# Designing a minibinder against Bystin

The binder covers a largely helical face of Bystin, where leucine, isoleucine and alanine side chains form a nonpolar surface bordered by charged residues. The starting design, 69 residues long, meets it with three helices and a long loop between helices 2 and 3.

Target sequence: MNVHYYEALKRALYKPAAFFKGIIFPLLDQGCTLKEAAIIASILSRVKVPVLHASAALLRIAEMDYSGPNSLFIRVLIDKKFDLPYKVVDALVFHFIRLSNSYKAKSRGDAEKLPVLWHQSLLVFVQRYASDLTPDQKDALLDVIRATPHPQISPEIRRELVNSVVRGAPRTDADQDVIMS

Starting binder: RTLIRVLKKALKELIAEGDEDYEELIRFIEKLLIFLENNDFDLDYDDDEDFDFGFFSDDIFKMIDYVFN

This is the structural model for those sequences.
């Protein structure tokens, strides 16, 4: 990666609200291909975004119906490892649960599988935020992956949910791999 | 097609606001549009459940970096 290009990209996102309102949200609202979303998501993944803007974006995207593109943007923002407010964490849990219910309710007859991107995004989410979940939220997510498992991904999700502390537990430095950012 | 249309609209709106704080974003969008229009990037393929974002992201940035330098 060219360091000069990276620094120019950081300056281009000096106004992150314009980037989200002008590009990301219209792209998701109008419907785009996964490859179109991935181009913009690649840019987003390589720049720093203030936590306030990332949190607002996550809340809005979490309320959308499932699509590959919006799942990809959620994954990218979660991968930035913000200390998200519990309100945002809660919205994401609801998003994942709601999508599983929606997918089953579409009368597919054989609703055995959620998309791989759903499973991948949930894994990334629990890897970062499982210790911020309430016991009820963990149980709900465990129920979803038990009902619609992915053979390789669901065991990892289960491990993260079971082996983590619950919301409000005292933390040690070993429980959170956070380096000053 | 959707991406180019969205970028062109965003560019027009940012220029119309005239805020110098948007200058870097405007310049970036202009370069991205040139890249997308000149390379005839095929964006028709979607719904690929085996889509590897990490690999795709690296390829796109190599292409952008190569063209813009």
């Amino acid at each position: 990666m060219n360091v000069h290009y990276y620094e120019a990209l950081k300056r281009a996102l000096y106004k992150p609200a314009a980037f989200f309102k002008g590009i990301i949200f219209p792209l998701l609202d109008q419907g785009c291909t996964l490859k179109e979303a991935a181009i913009i998501a690649s840019i987003l993944s390589r720049v720093k975004v203030p936590v306030l803007h990332a949190s607002a974006a996550l809340l809005r995207i979490a309320e959308m119906d499932y699509s590959g593109p919006n799942s990809l943007f959620i994954r990218v923002l979660i991968d930035k490892k913000f200390d998200l407010p519990y309100k945002v964490v809660d919205a994401l849990v609801f998003h994942f649960i709601r999508l599983s219910n929606s997918y089953k309710a579409k009368s597919r007859g054989d609703a055995e599988k959620l998309p791989v991107l759903w499973h991948q995004s949930l894994l990334v989410f629990v890897q970062r935020y499982a210790s911020d979940l309430t016991p009820d939220q963990k149980d709900a997510l465990l129920d979803v992956i038990r009902a619609t498992p992915h053979p390789q991904i669901s065991p990892e999700i289960r491990r993260e949910l079971v082996n983590s502390v619950v919301r409000g537990a005292p933390r040690t430095d070993a429980d959170q791999d956070v380096i000053m950012s | 097609r959707t991406l180019i249309r969205v970028l062109k609209k965003a560019l027009k709106e940012l220029i119309a606001e005239g805020d110098e704080d948007y200058e870097e974003l405007i310049r970036f969008i202009e370069k991205l549009l040139i890249f997308l229009e000149n390379n005839d990037f095929d964006l028709d393929y979607d719904d690929d459940e085996d889509f590897d974002f990490g690999f795709f992201s690296d390829d796109i940035f190599k292409m952008i970096d190569y063209v813009f330098n």

Every structure and outcome here is computed, and none is measured. Each variant is built on the running best and compared with it. Bystin's residues are marked "target", and all others belong to the binder.

## The loop aromatics and helices 1 and 2

What does one added hydroxyl do in the long loop, in p.Phe56Tyr?

Result: Predicted affinity is essentially unchanged, and the starting design stays. Phe56 lies against target Lys35, Ala38 and Ile39, whereas tyrosine finds no lasting partner. Ile60 picks up target Ala38 and Ser42, which may compensate.

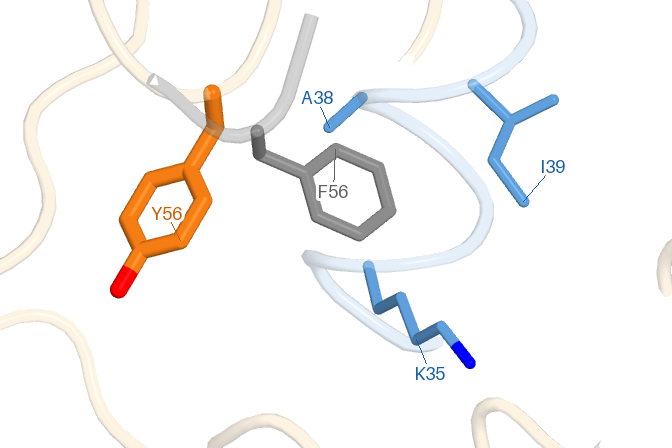
The p.Phe56Tyr edit beside target Lys35, Ala38 and Ile39, with the old side chain gray, the new one orange and target residues blue. Here and below, any dashes link polar atoms that lie close in one sampled model; a bond that most other predictions lack is treated as absent in the text.

How do helices 1 and 2 take p.Arg5Tyr/p.Ile29Met/p.Leu36His?

Result: The variant is less likely to bind, by the model, and is dropped. Originally Arg5 hydrogen-bonds to target Gln30, Ile29 rests on target Ile23, and Leu36 grazes target Ile39. The variant cannot be placed reliably, so its contacts are unknown and no single edit can be blamed.

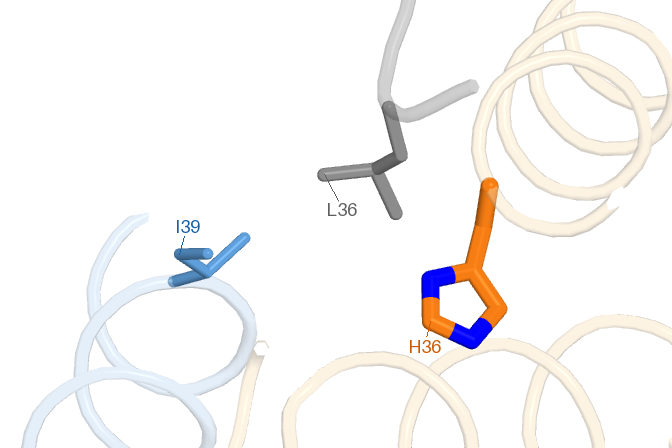
The p.Leu36His edit near target Ile39, with the variant laid onto the earlier pose.

What about a hydroxyl on another loop ring, p.Phe51Tyr?

Result: The calculation disfavors it, and Phe51 stays. The phenylalanine sits against target Leu34 and Ala38, while the tyrosine variant yields no trustworthy arrangement. Burying a hydroxyl among nonpolar groups costs it its water partners, a plausible source of trouble.

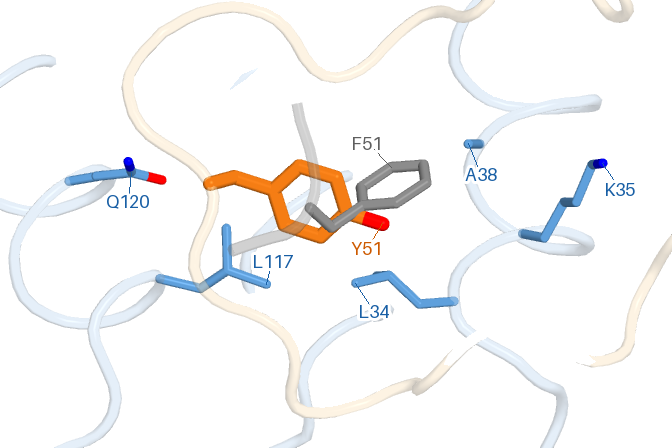
The p.Phe51Tyr edit with target Leu34, Lys35, Ala38, Leu117 and Gln120.

## Contacts along the three helices

Does exchanging one isomer for another matter in helix 3, in p.Ile64Leu?

Result: Predicted affinity increases, giving a new running best. Both side chains touch target Tyr5, and loop residue Asp46 gains a hydrogen bond to the backbone of target Leu34. Leucine branches farther from the backbone and generally suits helices better, which may explain the gain.

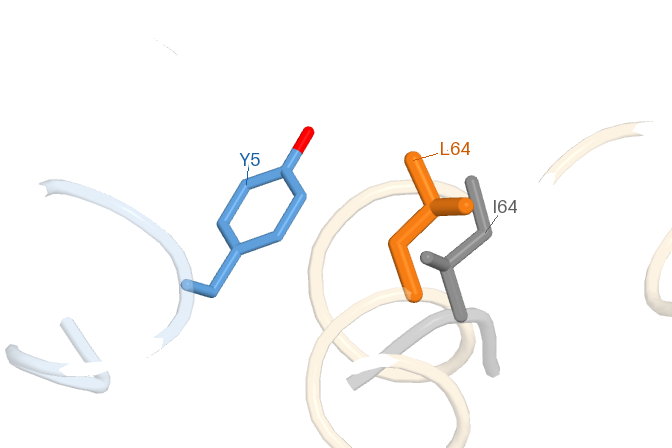
The p.Ile64Leu edit beside target Tyr5.

What happens at the start of helix 1 with p.Thr2Ile?

Result: The variant is about as likely to bind, by the model, and is not kept. Threonine hydrogen-bonds to the backbone of target Gly31. Isoleucine gives up that bond but touches target Gln30, apparently an even trade. Both contact target Cys32 and make a backbone hydrogen bond to target Glu36.

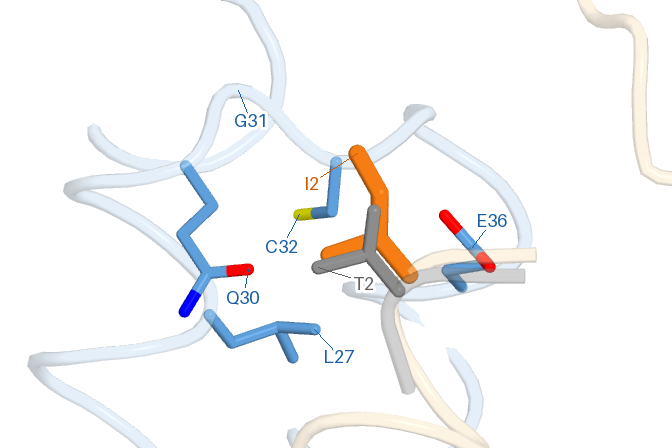
The p.Thr2Ile edit with target Leu27, Gln30, Gly31, Cys32 and Glu36.

How does helix 2 respond to p.Glu24Gln/p.Ile29Arg?

Result: Predicted affinity decreases sharply, and the pair is discarded. No dependable complex emerges. Neutral glutamine cannot reproduce the salt bridge from Glu24 to target Arg11, and arginine puts a charge where Ile29 meets nonpolar target Ile23. Either could be responsible.

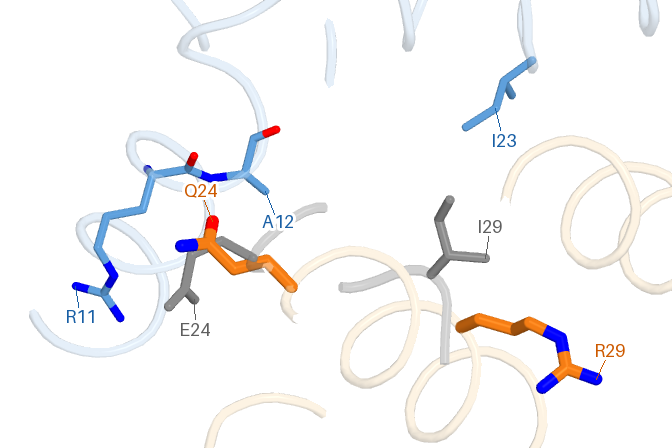
The p.Glu24Gln/p.Ile29Arg edits with target Arg11, Ala12 and Ile23, the variant laid onto the earlier pose.

## The long loop and its neighbors

What comes of p.Asp21Glu/p.Phe41Ile/p.Asp48Glu, one edit in helix 2 and two in the loop?

Result: The calculation favors this variant, which becomes the running best. Position 21 keeps its salt bridge to target Lys15, and position 41 has no stable contact before or after. Asp48 only skims the target, but the longer Glu48 lies against target Tyr66, Gly68 and Leu117, hydrogen-bonding to Tyr66 and the Gly68 backbone. Extra reach is an attractive explanation, though this edit is not tested alone.

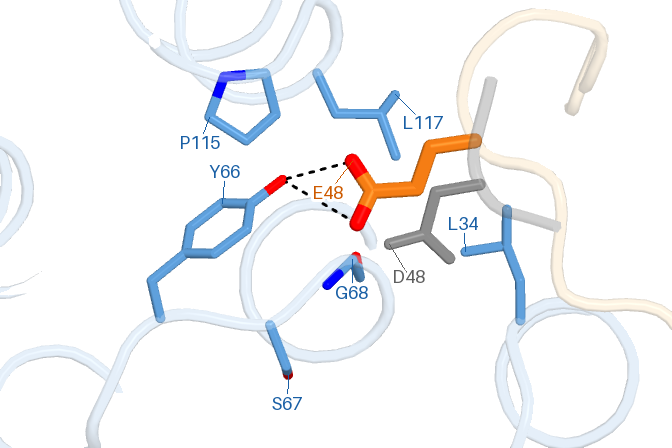
The p.Asp48Glu edit with target Leu34, Tyr66, Gly68, Leu117 and nearby residues.

What if a loop acid becomes aromatic, in p.Asp46Phe?

Result: The variant is less likely to bind, by the model, so Asp46 remains. The ring contacts target Leu34 and Lys35 but cannot copy the aspartate's hydrogen bond to the Leu34 backbone. Leu43 also loses its hold on target Thr33 and Glu36, suggesting that the aspartate helps position the loop.

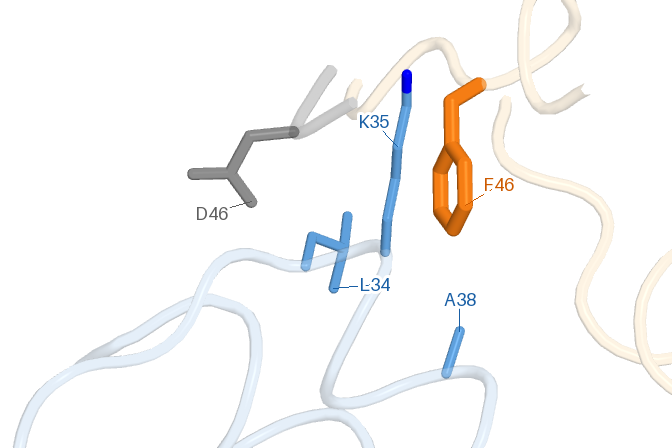
The p.Asp46Phe edit with target Leu34, Lys35 and Ala38, the old binder laid onto the new pose.

How does p.Leu14Pro/p.Tyr45Gln/p.Asp65Pro fare, spanning helix 1, the loop and helix 3?

Result: Predicted affinity decreases, and none of the edits is kept. Gln45 adds hydrogen bonds to target Lys35, which Tyr45 simply leans on. Position 14 loses a faint contact with target Ala18, position 65 moves from target Asn2 to target Tyr5, and Glu21 loses its salt bridge. Proline lacks the amide hydrogen that helices rely on, so helix disruption may outweigh the new bonds.

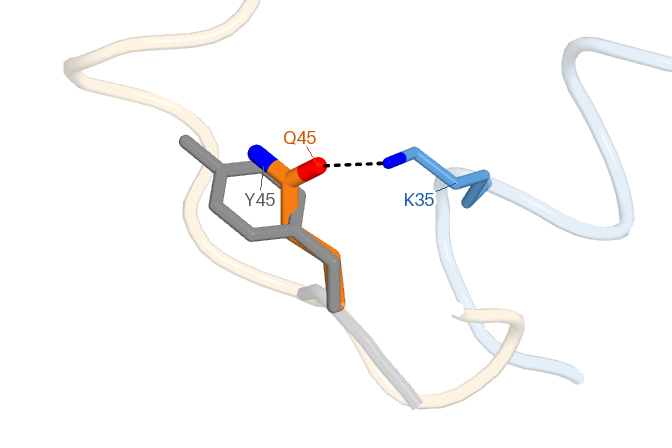
The p.Tyr45Gln edit beside target Lys35.

Does a shorter loop side chain, p.Leu43Val, make a difference?

Result: It is disfavored by the calculation, and Leu43 stays. Valine retains both the backbone hydrogen bond to target Thr33 and the contact with target Glu36. Glu48 slips off target Gly68, but the contacts offer no clear explanation.

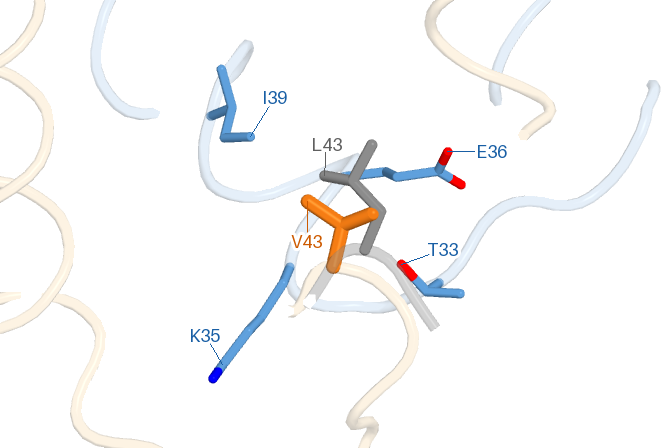
The p.Leu43Val edit with target Thr33, Lys35, Glu36 and Ile39.

What do positive charges in helix 1 and the loop do, in p.Leu3Arg/p.Glu48Lys?

Result: The variant is far less likely to bind, by the model, and is set aside. It has no credible placement on Bystin. Leu3 nestles among target Leu27, Ile39 and Ile40, probably a poor home for a charge, while lysine cannot accept hydrogen bonds as the Glu48 carboxylate can. The two effects cannot be separated.

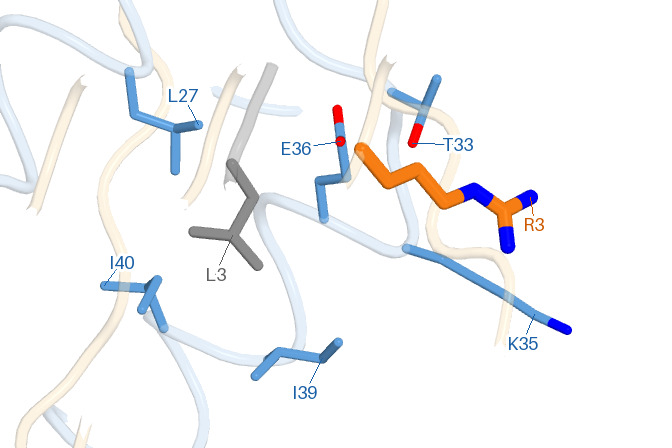
The p.Leu3Arg edit with target Leu27, Glu36, Ile39, Ile40 and nearby residues, the variant laid onto the earlier pose.

## Helices 1 and 3 and the adjoining loop

What happens when the position 2 edit returns with a partner in helix 3, as p.Thr2Ile/p.Phe61Asn?

Result: Predicted affinity increases, and both edits enter the running best. Ile2 makes the same trade as before. Phe61 rests on target Tyr5 and Arg46, whereas the small, polar Asn61 only brushes Arg46. Elsewhere, Glu24 and Leu25 meet target Tyr14, Leu32 reaches target Ile43, and the salt bridge to target Arg11 disappears. The earlier neutral outcome for Ile2 hints that removing the ring helps, though the background has since changed.

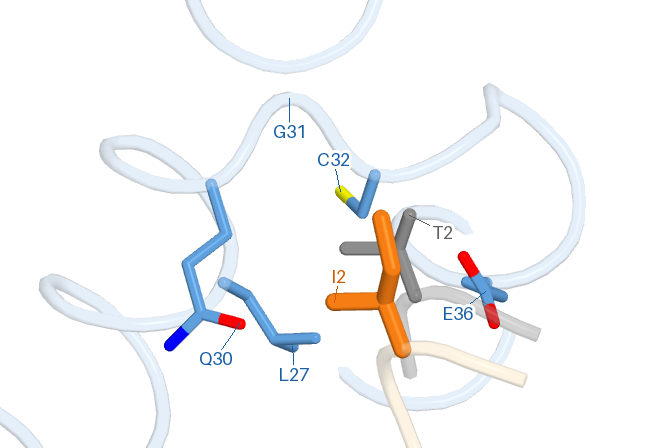
The p.Thr2Ile edit with target Leu27, Gln30, Gly31, Cys32 and Glu36.

How does the binder respond to smaller residues in helix 1 and the loop, p.Leu14Thr/p.Ile41Gly?

Result: The calculation strongly disfavors the pair, and it is dropped. By now Ile41 touches target Ile39 and makes a backbone hydrogen bond to target Lys35, and glycine keeps neither. Thr14 loses leucine's light touch on target Ala18. A floppier loop or a less stable helix could each contribute.

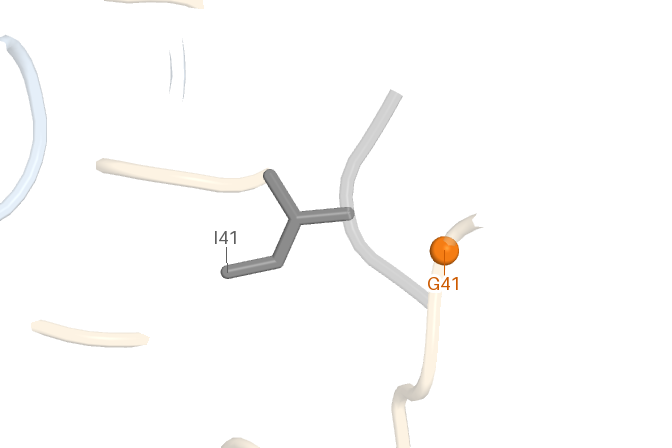
The p.Ile41Gly edit, with the old binder laid onto the new pose and no target residue close enough to draw.

What follows from removing a side chain at the end of helix 3, in p.Phe68Gly?

Result: This variant is more likely to bind, by the model, and takes over as the running best. Phe68 contacts target Arg11, Arg46 and Val47, while Gly68 forms a backbone-to-backbone hydrogen bond with target Ala8. The binder shifts, restoring the salt bridge from Glu24 to target Arg11 and the contact of Phe28 with target Leu9. The ring may have been obstructing a better overall fit.

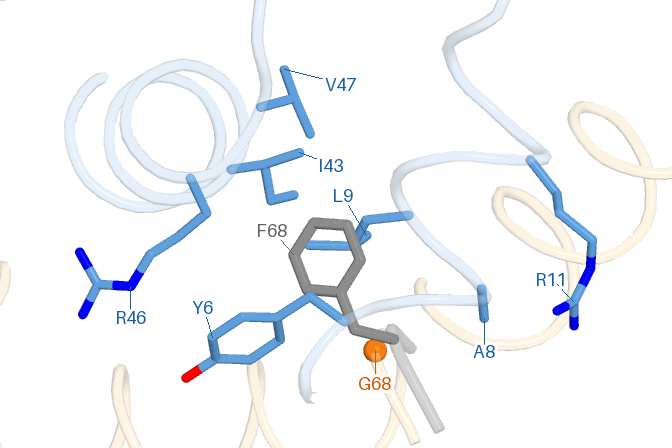
The p.Phe68Gly edit with target Ala8, Arg11, Arg46, Val47 and nearby residues.

## The loop and its flanking helices

What do aromatic swaps in helix 2 and the loop do, in p.Tyr22His/p.Phe55Tyr?

Result: Predicted affinity holds about level, and the running best stands. Histidine touches target Ala18 just as tyrosine does. Tyr55 loses the contacts Phe55 has with target Ala41 and Ser42, but Phe56 moves onto Ser42, perhaps filling in.

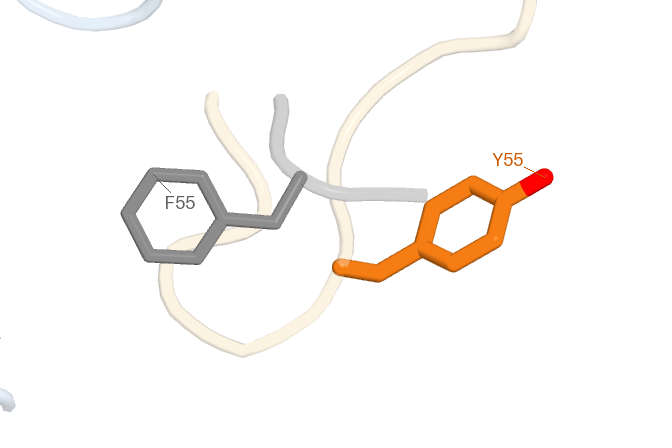
The p.Phe55Tyr edit, with the old binder laid onto the new pose and no target residue near enough to show.

And what of p.Glu49Asp/p.Phe51Leu/p.Val67His, in the loop and helix 3?

Result: A large decrease in predicted affinity rules the variant out. Phe51 now spans target Leu34, Ala38 and Leu72, while the smaller leucine reaches only Leu34. Asp49 and His67 make only glancing contacts, as target Pro115, Val116 and Val3 come within reach, and Met63 loses target Ile39. An underfilled site at position 51 is plausible, but that edit is not isolated.

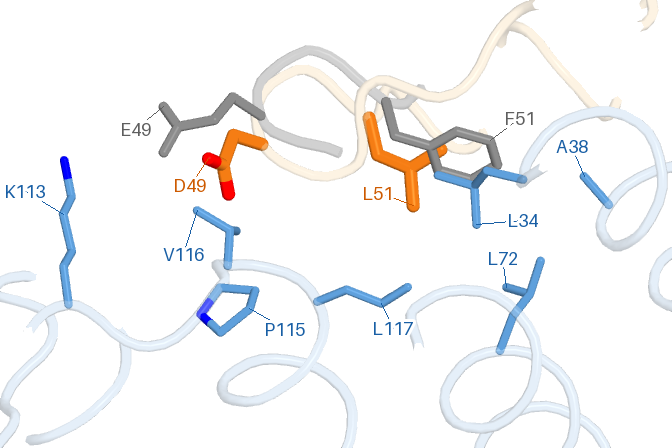
The p.Phe51Leu/p.Glu49Asp edits with target Leu34, Ala38, Leu72, Pro115, Val116 and nearby residues.

What does glycine do early in the loop, in p.Asp40Gly?

Result: The variant is less likely to bind, by the model, and Asp40 is retained. Neither residue has a persistent target contact, so the interface does not explain the outcome. Glycine may make the loop costlier to hold in shape.

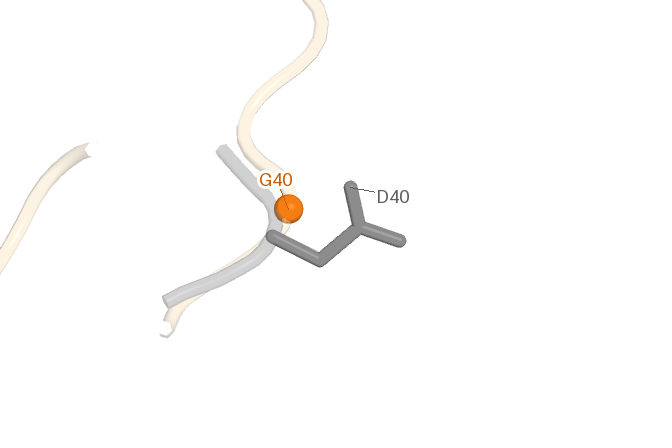
The p.Asp40Gly edit, with no target residue close enough to draw.

How does helix 3 take a ring in place of an acid, in p.Asp59Phe?

Result: The calculation disfavors the edit, and it is not kept. Asp59 forms a salt bridge with target Lys35, which phenylalanine exchanges for contact with target Ile39. The loop's contacts around Lys35 rearrange, and Phe51 leaves target Leu72. The charge pair probably helps organize this region.

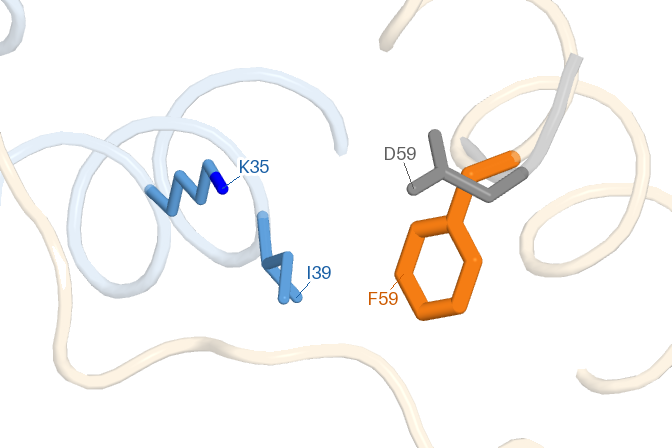
The p.Asp59Phe edit with target Lys35 and Ile39.

## The whole interface

The overall best design carries p.Thr2Ile/p.Asp21Glu/p.Phe41Ile/p.Asp48Glu/p.Phe61Asn/p.Ile64Leu/p.Phe68Gly. By the model, it is far more likely to bind than the start, and its interface is predicted with confidence.

Final binder: RILIRVLKKALKELIAEGDEEYEELIRFIEKLLIFLENNDIDLDYDDEEDFDFGFFSDDINKMLDYVGN

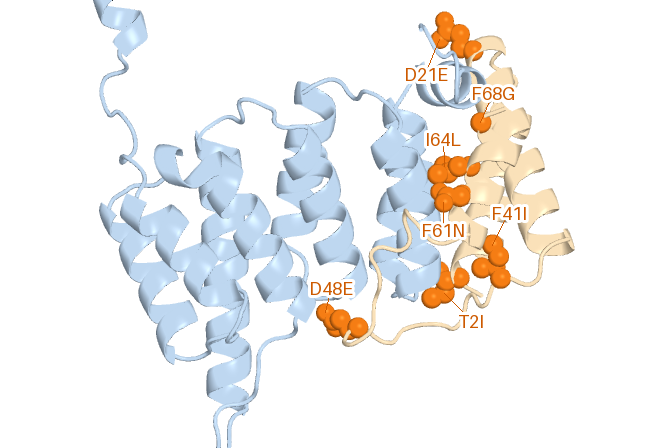
The final complex, with the target pale blue, the binder pale orange and side chains that differ from the start as orange spheres.

So what does Bystin want from a binder? The predictions favor nonpolar side chains over its nonpolar center: Leu3, Val6, Leu7 and Ile29 around target Ile23 and Leu27, and Phe28, Met63 and Leu64 around target Ile43. In the loop, they favor phenylalanine at position 51, against target Leu34, Ala38 and Leu72, and leucine over valine at position 43.

At the rim, the favored design uses acids. Glu21, Glu24 and Asp59 pair with target Lys15, Arg11 and Lys35, respectively, while Asp46 hydrogen-bonds to the backbone of target Leu34 and Glu48 to target Tyr66. Helix 3 does well with glycine at position 68, and possibly with a small residue at 61.

The predictions argue against rings in place of Asp46 or Asp59, a hydroxyl on Phe51 and glycine at position 40. Less certainly, because these edits come in combinations, they also warn against positive charges in the nonpolar center, prolines in the helices and glycine at position 41.